# Single substitutions in a nanobody designed against a DUF559 domain-containing protein

The target was a DUF559 domain-containing protein.

Target sequence: MKAKGFNGREYVWNLSKYDVYNNDTKRRSKHHLRARKIIKEIYSSYRILEEVKLPGSTASHRRSVLYLDFFIPNLMLGVEVHGRQHYEHIPFFHKTKRDFLLAKARDEDKADWCELNGIELITLKYSDTDDEWRNAIKSG

Starting nanobody, numbered sequentially along the chain: EVQLVESGGGQVETGGSLRLSCQASGSTLDIYRAAWFRQRPGKEREFVATINSKTGRTTYGSSVKGRFTISRDNAKSTVYLQMNSLKPEDTAVYYCYARFGVSASWGQGTQVTVSS

Co-folded model of the target and the binder:
Amino acid sequence: MKAKGFNGREYVWNLSKYDVYNNDTKRRSKHHLRARKIIKEIYSSYRILEEVKLPGSTASHRRSVLYLDFFIPNLMLGVEVHGRQHYEHIPFFHKTKRDFLLAKARDEDKADWCELNGIELITLKYSDTDDEWRNAIKSG
Amino acid sequence: EVQLVESGGGQVETGGSLRLSCQASGSTLDIYRAAWFRQRPGKEREFVATINSKTGRTTYGSSVKGRFTISRDNAKSTVYLQMNSLKPEDTAVYYCYARFGVSASWGQGTQVTVSS
């Protein structure tokens, strides 16, 4: 698959390596596992990739690449799980209010990268019910 | 199963226009997200345009923005791509993509050839 980066360059987006690598060894948050279960219930016949690198997602204000929590290539659908730290300044996760605002900017950059590449991005709020998550995921 | 059939492809001179159509058949389900992709000879498939039917939001690939317009007609279950100011670089197979409920379909593609 081809992807467009923020710098206007085109990248070959190799998705084959994510099927095996991400499922075996990495520790996952409670809400990530909750989302995985729901996505598999709805899209069991689809290839579901986890922690997928977004090529060309660096920017002048951020040198690190972005990742999607979940990506379903045949649906052009991304799913992100947002914990409490995405909505509030929490000193454990953000040392300053500036760090919190920079984390919000990363979330916006991720949405922009998906839009640039024709990917629908669904954001799941930690405080929403499973049925609200199901409805959001089904309608992506 | 919903089938998508593209039409309106063909040969056109540089600077010309074409209108592609993508008609859904085999279901009455609403199309709530649709897109066009293209594959140039020997290249990977690339994004061209998308439309979200619930919000009306449209998005375009950088190489086609300002020249191409995606639209839809809900009553006809049809998605359109108006292609203006065509260039030889737009020569490709154009694929329609659409979401219906929890499913998605891809069309078989229509050839667009832009001659100099």

All structures and changes in binding were computed predictions, and none was checked by measurement.

## Step 1. p.Ser103Thr

The model indicated that p.Ser103Thr, in CDR3, weakened the interface. Serine had grazed target Tyr46, and threonine added only a marginal contact with target Leu75. These contacts did not explain the loss, and the starting design remained the parent sequence.

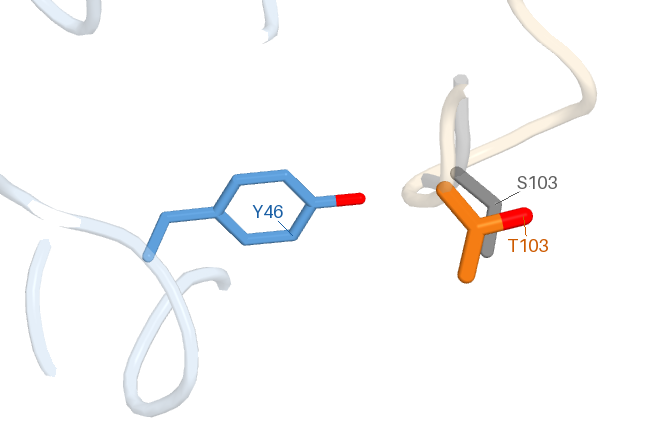
Binder p.Ser103Thr beside target Tyr46, with the old side chain gray, the new one orange and the target blue. Only one of the repeated predictions is pictured each time, with dashes for its possible hydrogen bonds; some don't hold up in repeat predictions, and the text doesn't count them.

## Step 2. p.Val102Ile

With p.Val102Ile in CDR3, the target was predicted to be engaged better than by the parent sequence. Valine had rested against target Tyr43 and Lys138, whereas the larger isoleucine kept only Lys138. Elsewhere, binder Arg40 gained a salt bridge with target Glu10, and binder Asn52 a hydrogen bond to target Glu120, so the benefit may have been indirect. The substitution was carried forward.

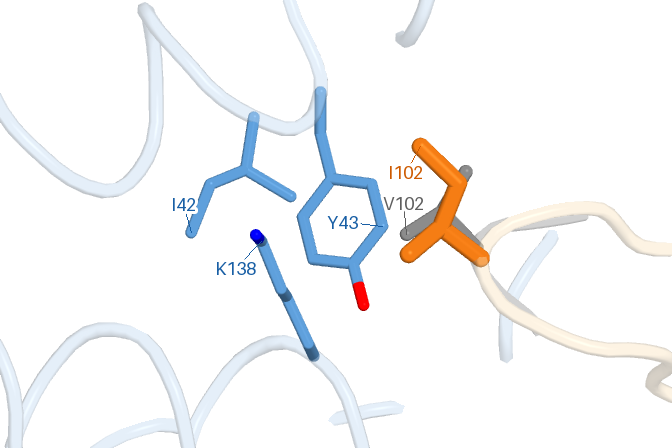
Binder p.Val102Ile with target Ile42, Tyr43 and Lys138.

## Step 3. p.Thr59Ser

Where p.Thr59Ser was made in CDR2, predicted affinity was roughly preserved. Threonine's packing against target Glu115 gave way to a hydrogen bond with that residue's backbone, apparently an even exchange. Thr59 was retained.

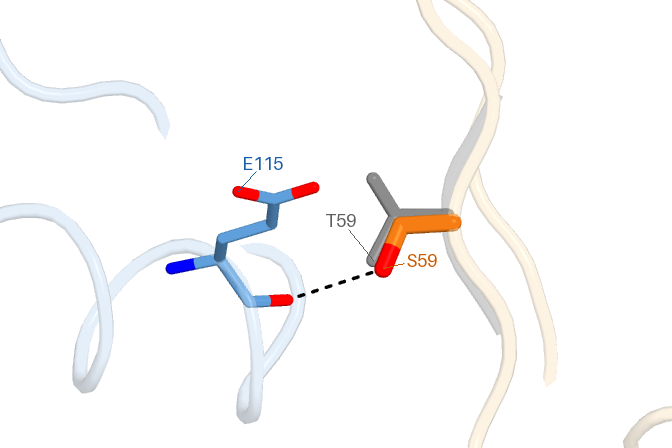
Binder p.Thr59Ser with target Glu115.

## Step 4. p.Arg99Phe

The p.Arg99Phe mutant was expected to bind far less avidly than the parent sequence. This CDR3 arginine had lain against target Leu75 and hydrogen-bonded to target Tyr43 and the Gly140 backbone. The mutant could not be placed reliably, plausibly because a phenyl ring cannot donate those bonds. It was discarded.

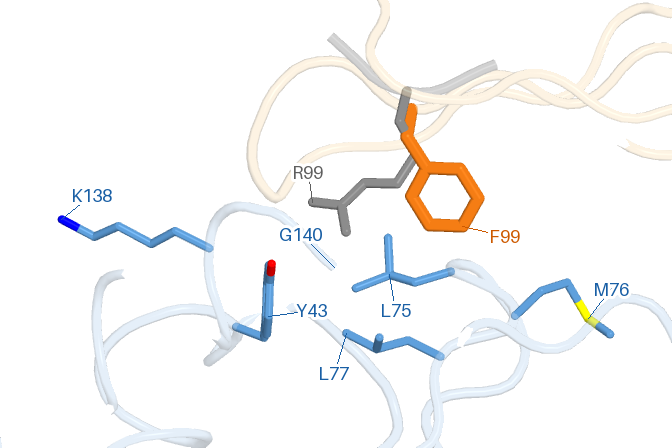
Binder p.Arg99Phe overlaid on the parent pose, with target Tyr43, Leu75 and Gly140.

## Step 5. p.Tyr32Asn

Modelling suggested that p.Tyr32Asn, in CDR1, left the interface about as strong as before. Tyrosine had hydrogen-bonded to the backbone of target Lys138 and leaned on target Ser139. Asparagine made no consistent contact, but binder Ile102 now met target Tyr43, perhaps compensating. The parent sequence was unchanged.

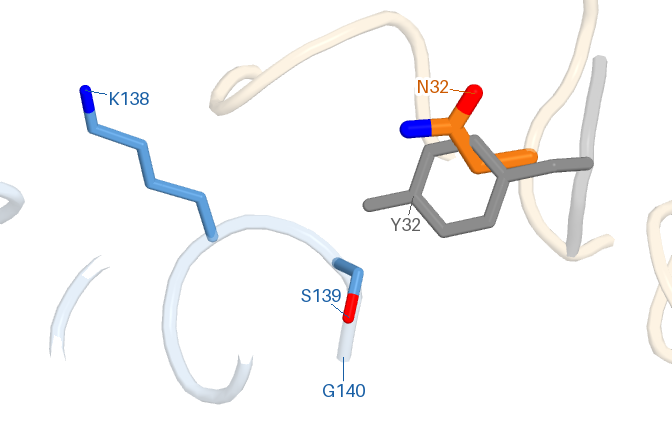
Binder p.Tyr32Asn with target Lys138, Ser139 and Gly140.

## Step 6. p.Arg57Ser

With p.Arg57Ser in CDR2, predicted engagement was far worse than for the parent sequence, and no dependable binding mode emerged. Arg57 only brushed target Glu115 in the parent, although it had formed salt bridges with target Glu115 and Glu120 in the starting design. Its positive charge may still have mattered near these acidic residues, and it was retained.

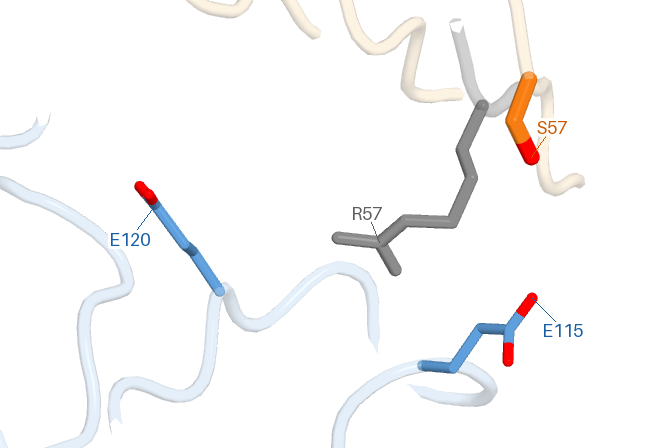
Binder p.Arg57Ser with target Glu115 and Glu120.

## Step 7. p.Ala104Glu

Where p.Ala104Glu was made in CDR3, computed affinity fell sharply. The alanine backbone had hydrogen-bonded to target Tyr46, whereas the mutant's placement was uncertain. A larger side chain may have prevented that close approach. The substitution was dropped.

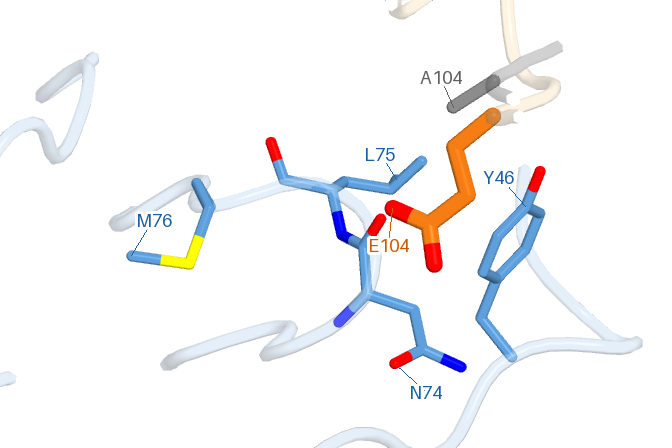
Binder p.Ala104Glu overlaid on the parent pose, with target Tyr46, Asn74, Leu75 and Met76.

## Step 8. p.Gly101Ile

The p.Gly101Ile mutant was predicted to bind much less avidly than the parent sequence and was set aside. Glycine had made only glancing contact with target Lys138, and isoleucine yielded no trustworthy complex. CDR3 may have needed glycine's small size or its access to unusual backbone angles.

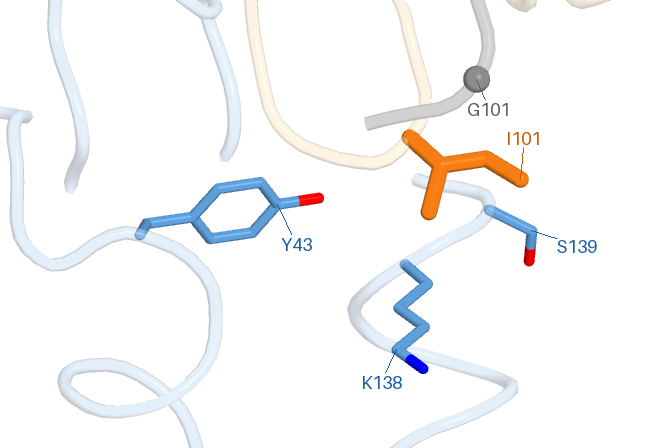
Binder p.Gly101Ile overlaid on the parent pose, with target Tyr43, Lys138 and Ser139.

## Step 9. p.Ala104Gln

According to the model, p.Ala104Gln greatly weakened the interface. No reliable arrangement replaced the one in which alanine's backbone bonded to target Tyr46. Because glutamine is neutral and similar in size to glutamate, bulk seemed a likelier cause than charge. Ala104 stayed.

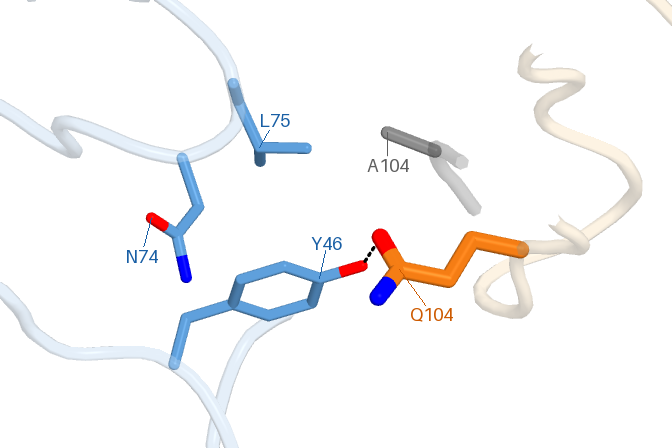
Binder p.Ala104Gln with target Tyr46, Asn74 and Leu75.

## Step 10. p.Ser103Val

With p.Ser103Val in place, modelled engagement was far poorer than for the parent sequence. Valine grazed target Tyr46 as serine had, but binder Tyr32, Arg33 and Arg45 lost hydrogen bonds to the backbones of target Lys138, Gly140 and Lys2, respectively. Binder Arg99 gained bonds to the target backbone at Ile137 and Lys138, and binder Ile102 met target Tyr43.

Valine and threonine both branch at the β-carbon, which may have distorted the loop and shifted the wider interface. Ser103 was kept.

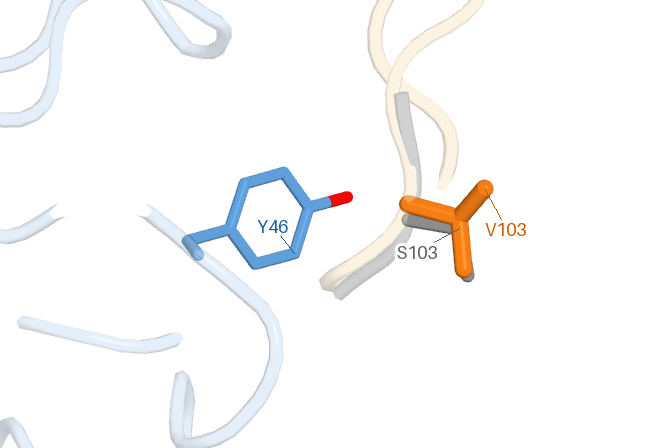
Binder p.Ser103Val with target Tyr46.

## Step 11. p.Tyr32Phe

Where p.Tyr32Phe was made, predicted affinity stayed about level. Removing the hydroxyl cost the hydrogen bond to the target Lys138 backbone, while the ring kept target Ser139 and also reached Gly140. Binder Glu46 lost its packing against target Lys2. As with asparagine, the hydrogen bond appeared dispensable, but the substitution was not adopted.

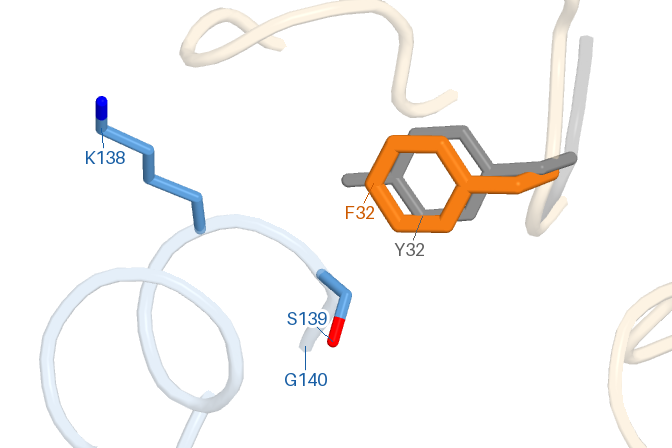
Binder p.Tyr32Phe with target Lys138, Ser139 and Gly140.

## Step 12. p.Arg33Met

The p.Arg33Met mutant was expected to bind far more weakly than the parent sequence. This CDR1 arginine had hydrogen-bonded to the target backbone at Leu75 and Gly140 while lying against target Glu120. Methionine is also long but lacks the charge and hydrogen-bond donors, which may explain why no convincing complex was found. Arg33 remained.

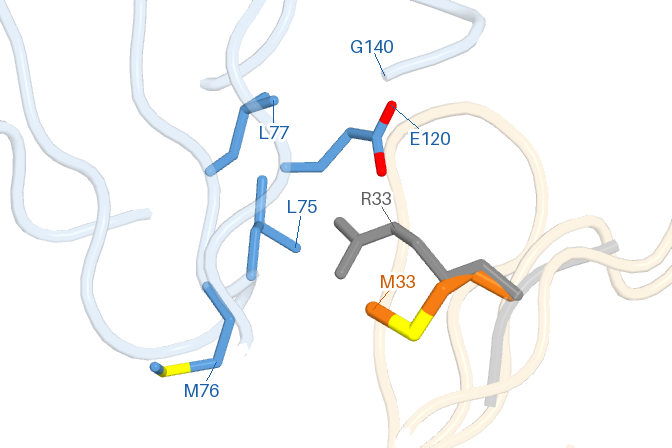
Binder p.Arg33Met overlaid on the parent pose, with target Leu75, Glu120 and Gly140.

## Step 13. p.Gly101Asn

The model indicated that p.Gly101Asn severely weakened the interface. Glycine's faint contact with target Lys138 offered little explanation, and the mutant's position was unresolved. A polar residue had now fared like a hydrophobic one, pointing to space or loop geometry. Glycine was retained.

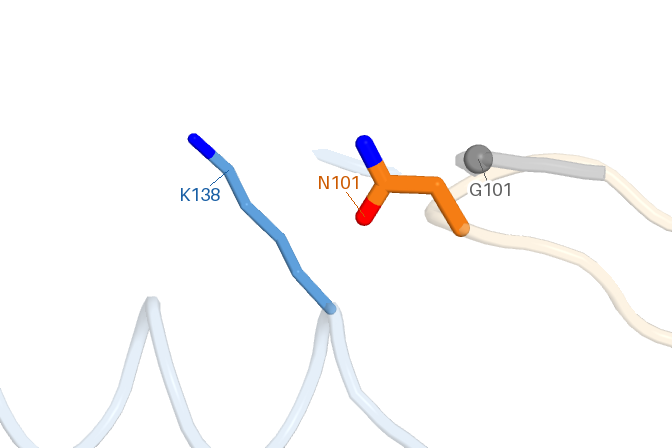
Binder p.Gly101Asn with target Lys138.

## Step 14. p.Arg57Tyr

With p.Arg57Tyr in place, the target was predicted to be engaged far less well than by the parent sequence. Arginine had lightly touched target Glu115, while the mutant could not be positioned with confidence. A large neutral residue thus fared like a small one, consistent with a need for charge. The substitution was rejected.

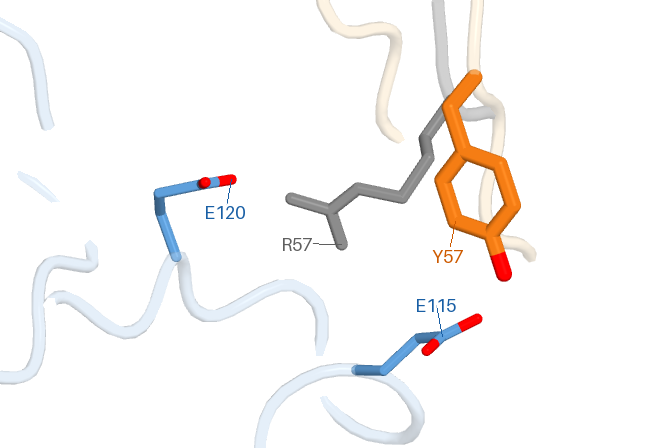
Binder p.Arg57Tyr overlaid on the parent pose, with target Glu115 and Glu120.

## Step 15. p.Ala104Val

Where p.Ala104Val was made, modelled affinity dropped steeply. The complex was too uncertain to show whether the backbone bond to target Tyr46 survived. Even a modest, nonpolar enlargement appeared to be too much here, and alanine was kept.

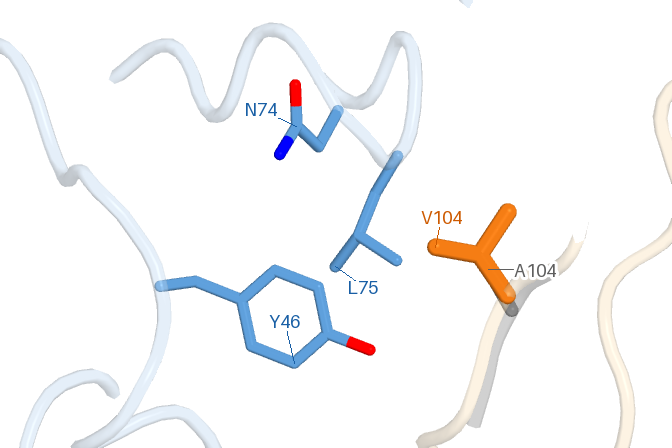
Binder p.Ala104Val with target Tyr46, Asn74 and Leu75.

## Step 16. p.Arg57Pro

The p.Arg57Pro mutant was predicted to bind far less avidly than the parent sequence, and it gave no well-defined complex. Proline may have strained the CDR2 backbone, but loss of the charge near target Glu115 was common to all three replacements. The parent sequence stood.

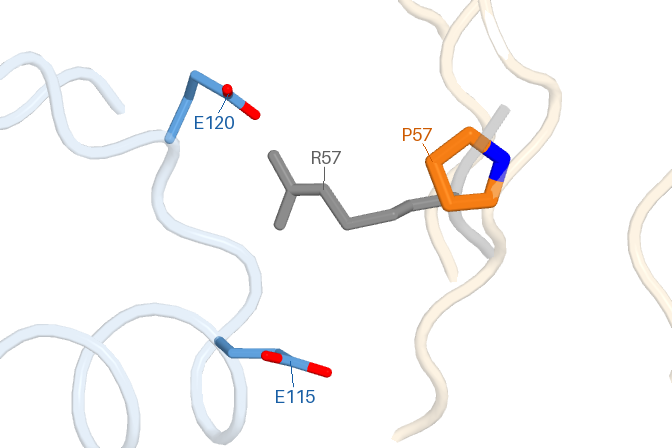
Binder p.Arg57Pro overlaid on the parent pose, with target Glu115 and Glu120.

## Step 17. p.Tyr97Leu

Modelling indicated that p.Tyr97Leu, at the base of CDR3, strengthened the interface. Tyrosine had rested on target Leu75 and hydrogen-bonded to its backbone. Leucine instead settled against target Met76, and binder Glu44 gained contact with target Val12. The smaller aliphatic side chain may have suited the hydrophobic methionine well enough to outweigh the lost bond. The substitution joined p.Val102Ile in the parent sequence.

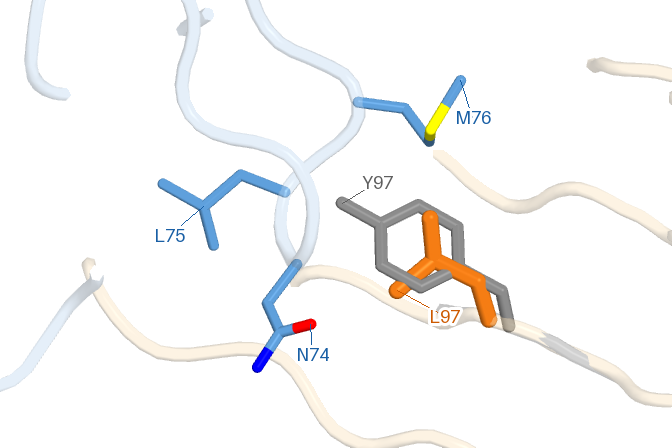
Binder p.Tyr97Leu with target Asn74, Leu75 and Met76.

## Step 18. p.Gly101Leu

With p.Gly101Leu in place, computed engagement was far worse than for the updated parent sequence. Leucine pressed against target Lys138, which glycine had only skimmed. Binder Arg99 gained a salt bridge with target Glu120 and hydrogen bonds to the target backbone at Ile137 and Lys138.

However, binder Tyr32 and Arg33 lost their bonds to the backbones of target Lys138 and Gly140, and binder Asn52 lost its bond to target Glu120. Adding a side chain probably disturbed the surrounding fit, and the substitution was discarded.

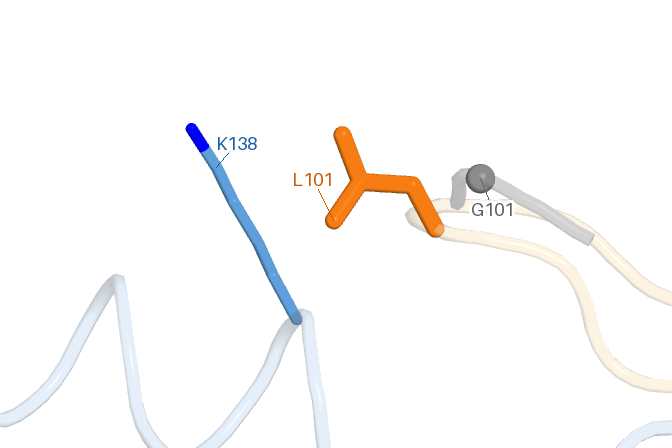
Binder p.Gly101Leu with target Lys138.

## Final design

The best design carried p.Tyr97Leu and p.Val102Ile. It was predicted to bind far better than the starting nanobody, and its interface was modelled with confidence.

Final sequence: EVQLVESGGGQVETGGSLRLSCQASGSTLDIYRAAWFRQRPGKEREFVATINSKTGRTTYGSSVKGRFTISRDNAKSTVYLQMNSLKPEDTAVYYCLARFGISASWGQGTQVTVSS

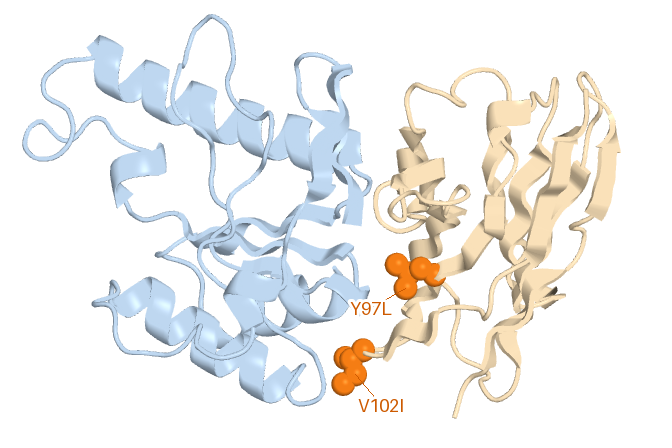
The final complex, with the target pale blue, the binder pale orange and the side chains from p.Tyr97Leu and p.Val102Ile as orange spheres.

## What the predictions favored

In the final model, binder Phe37 and Trp106 lay against target Met76, binder Phe47 covered target Leu116 to Gly118, and binder Glu44 and Arg45 held target Met1 and Lys2. These framework positions were never varied, so their preferences remained unknown.

Among the tested positions, the predictions favored arginine at binder positions 33 and 99, donating hydrogen bonds around target Leu75, Tyr43 and Gly140, and at 57, near the target's acidic Glu115 and Glu120. They also favored aliphatic packing, with binder Leu97 against target Met76 and binder Ile102 against target Lys138. Binder position 32 tolerated asparagine or phenylalanine, and 59 tolerated serine.

The predictions disfavored replacing those arginines with neutral residues or enlarging binder Gly101, Ser103 or Ala104. These CDR3 residues were best left small, even where a larger side chain added contacts.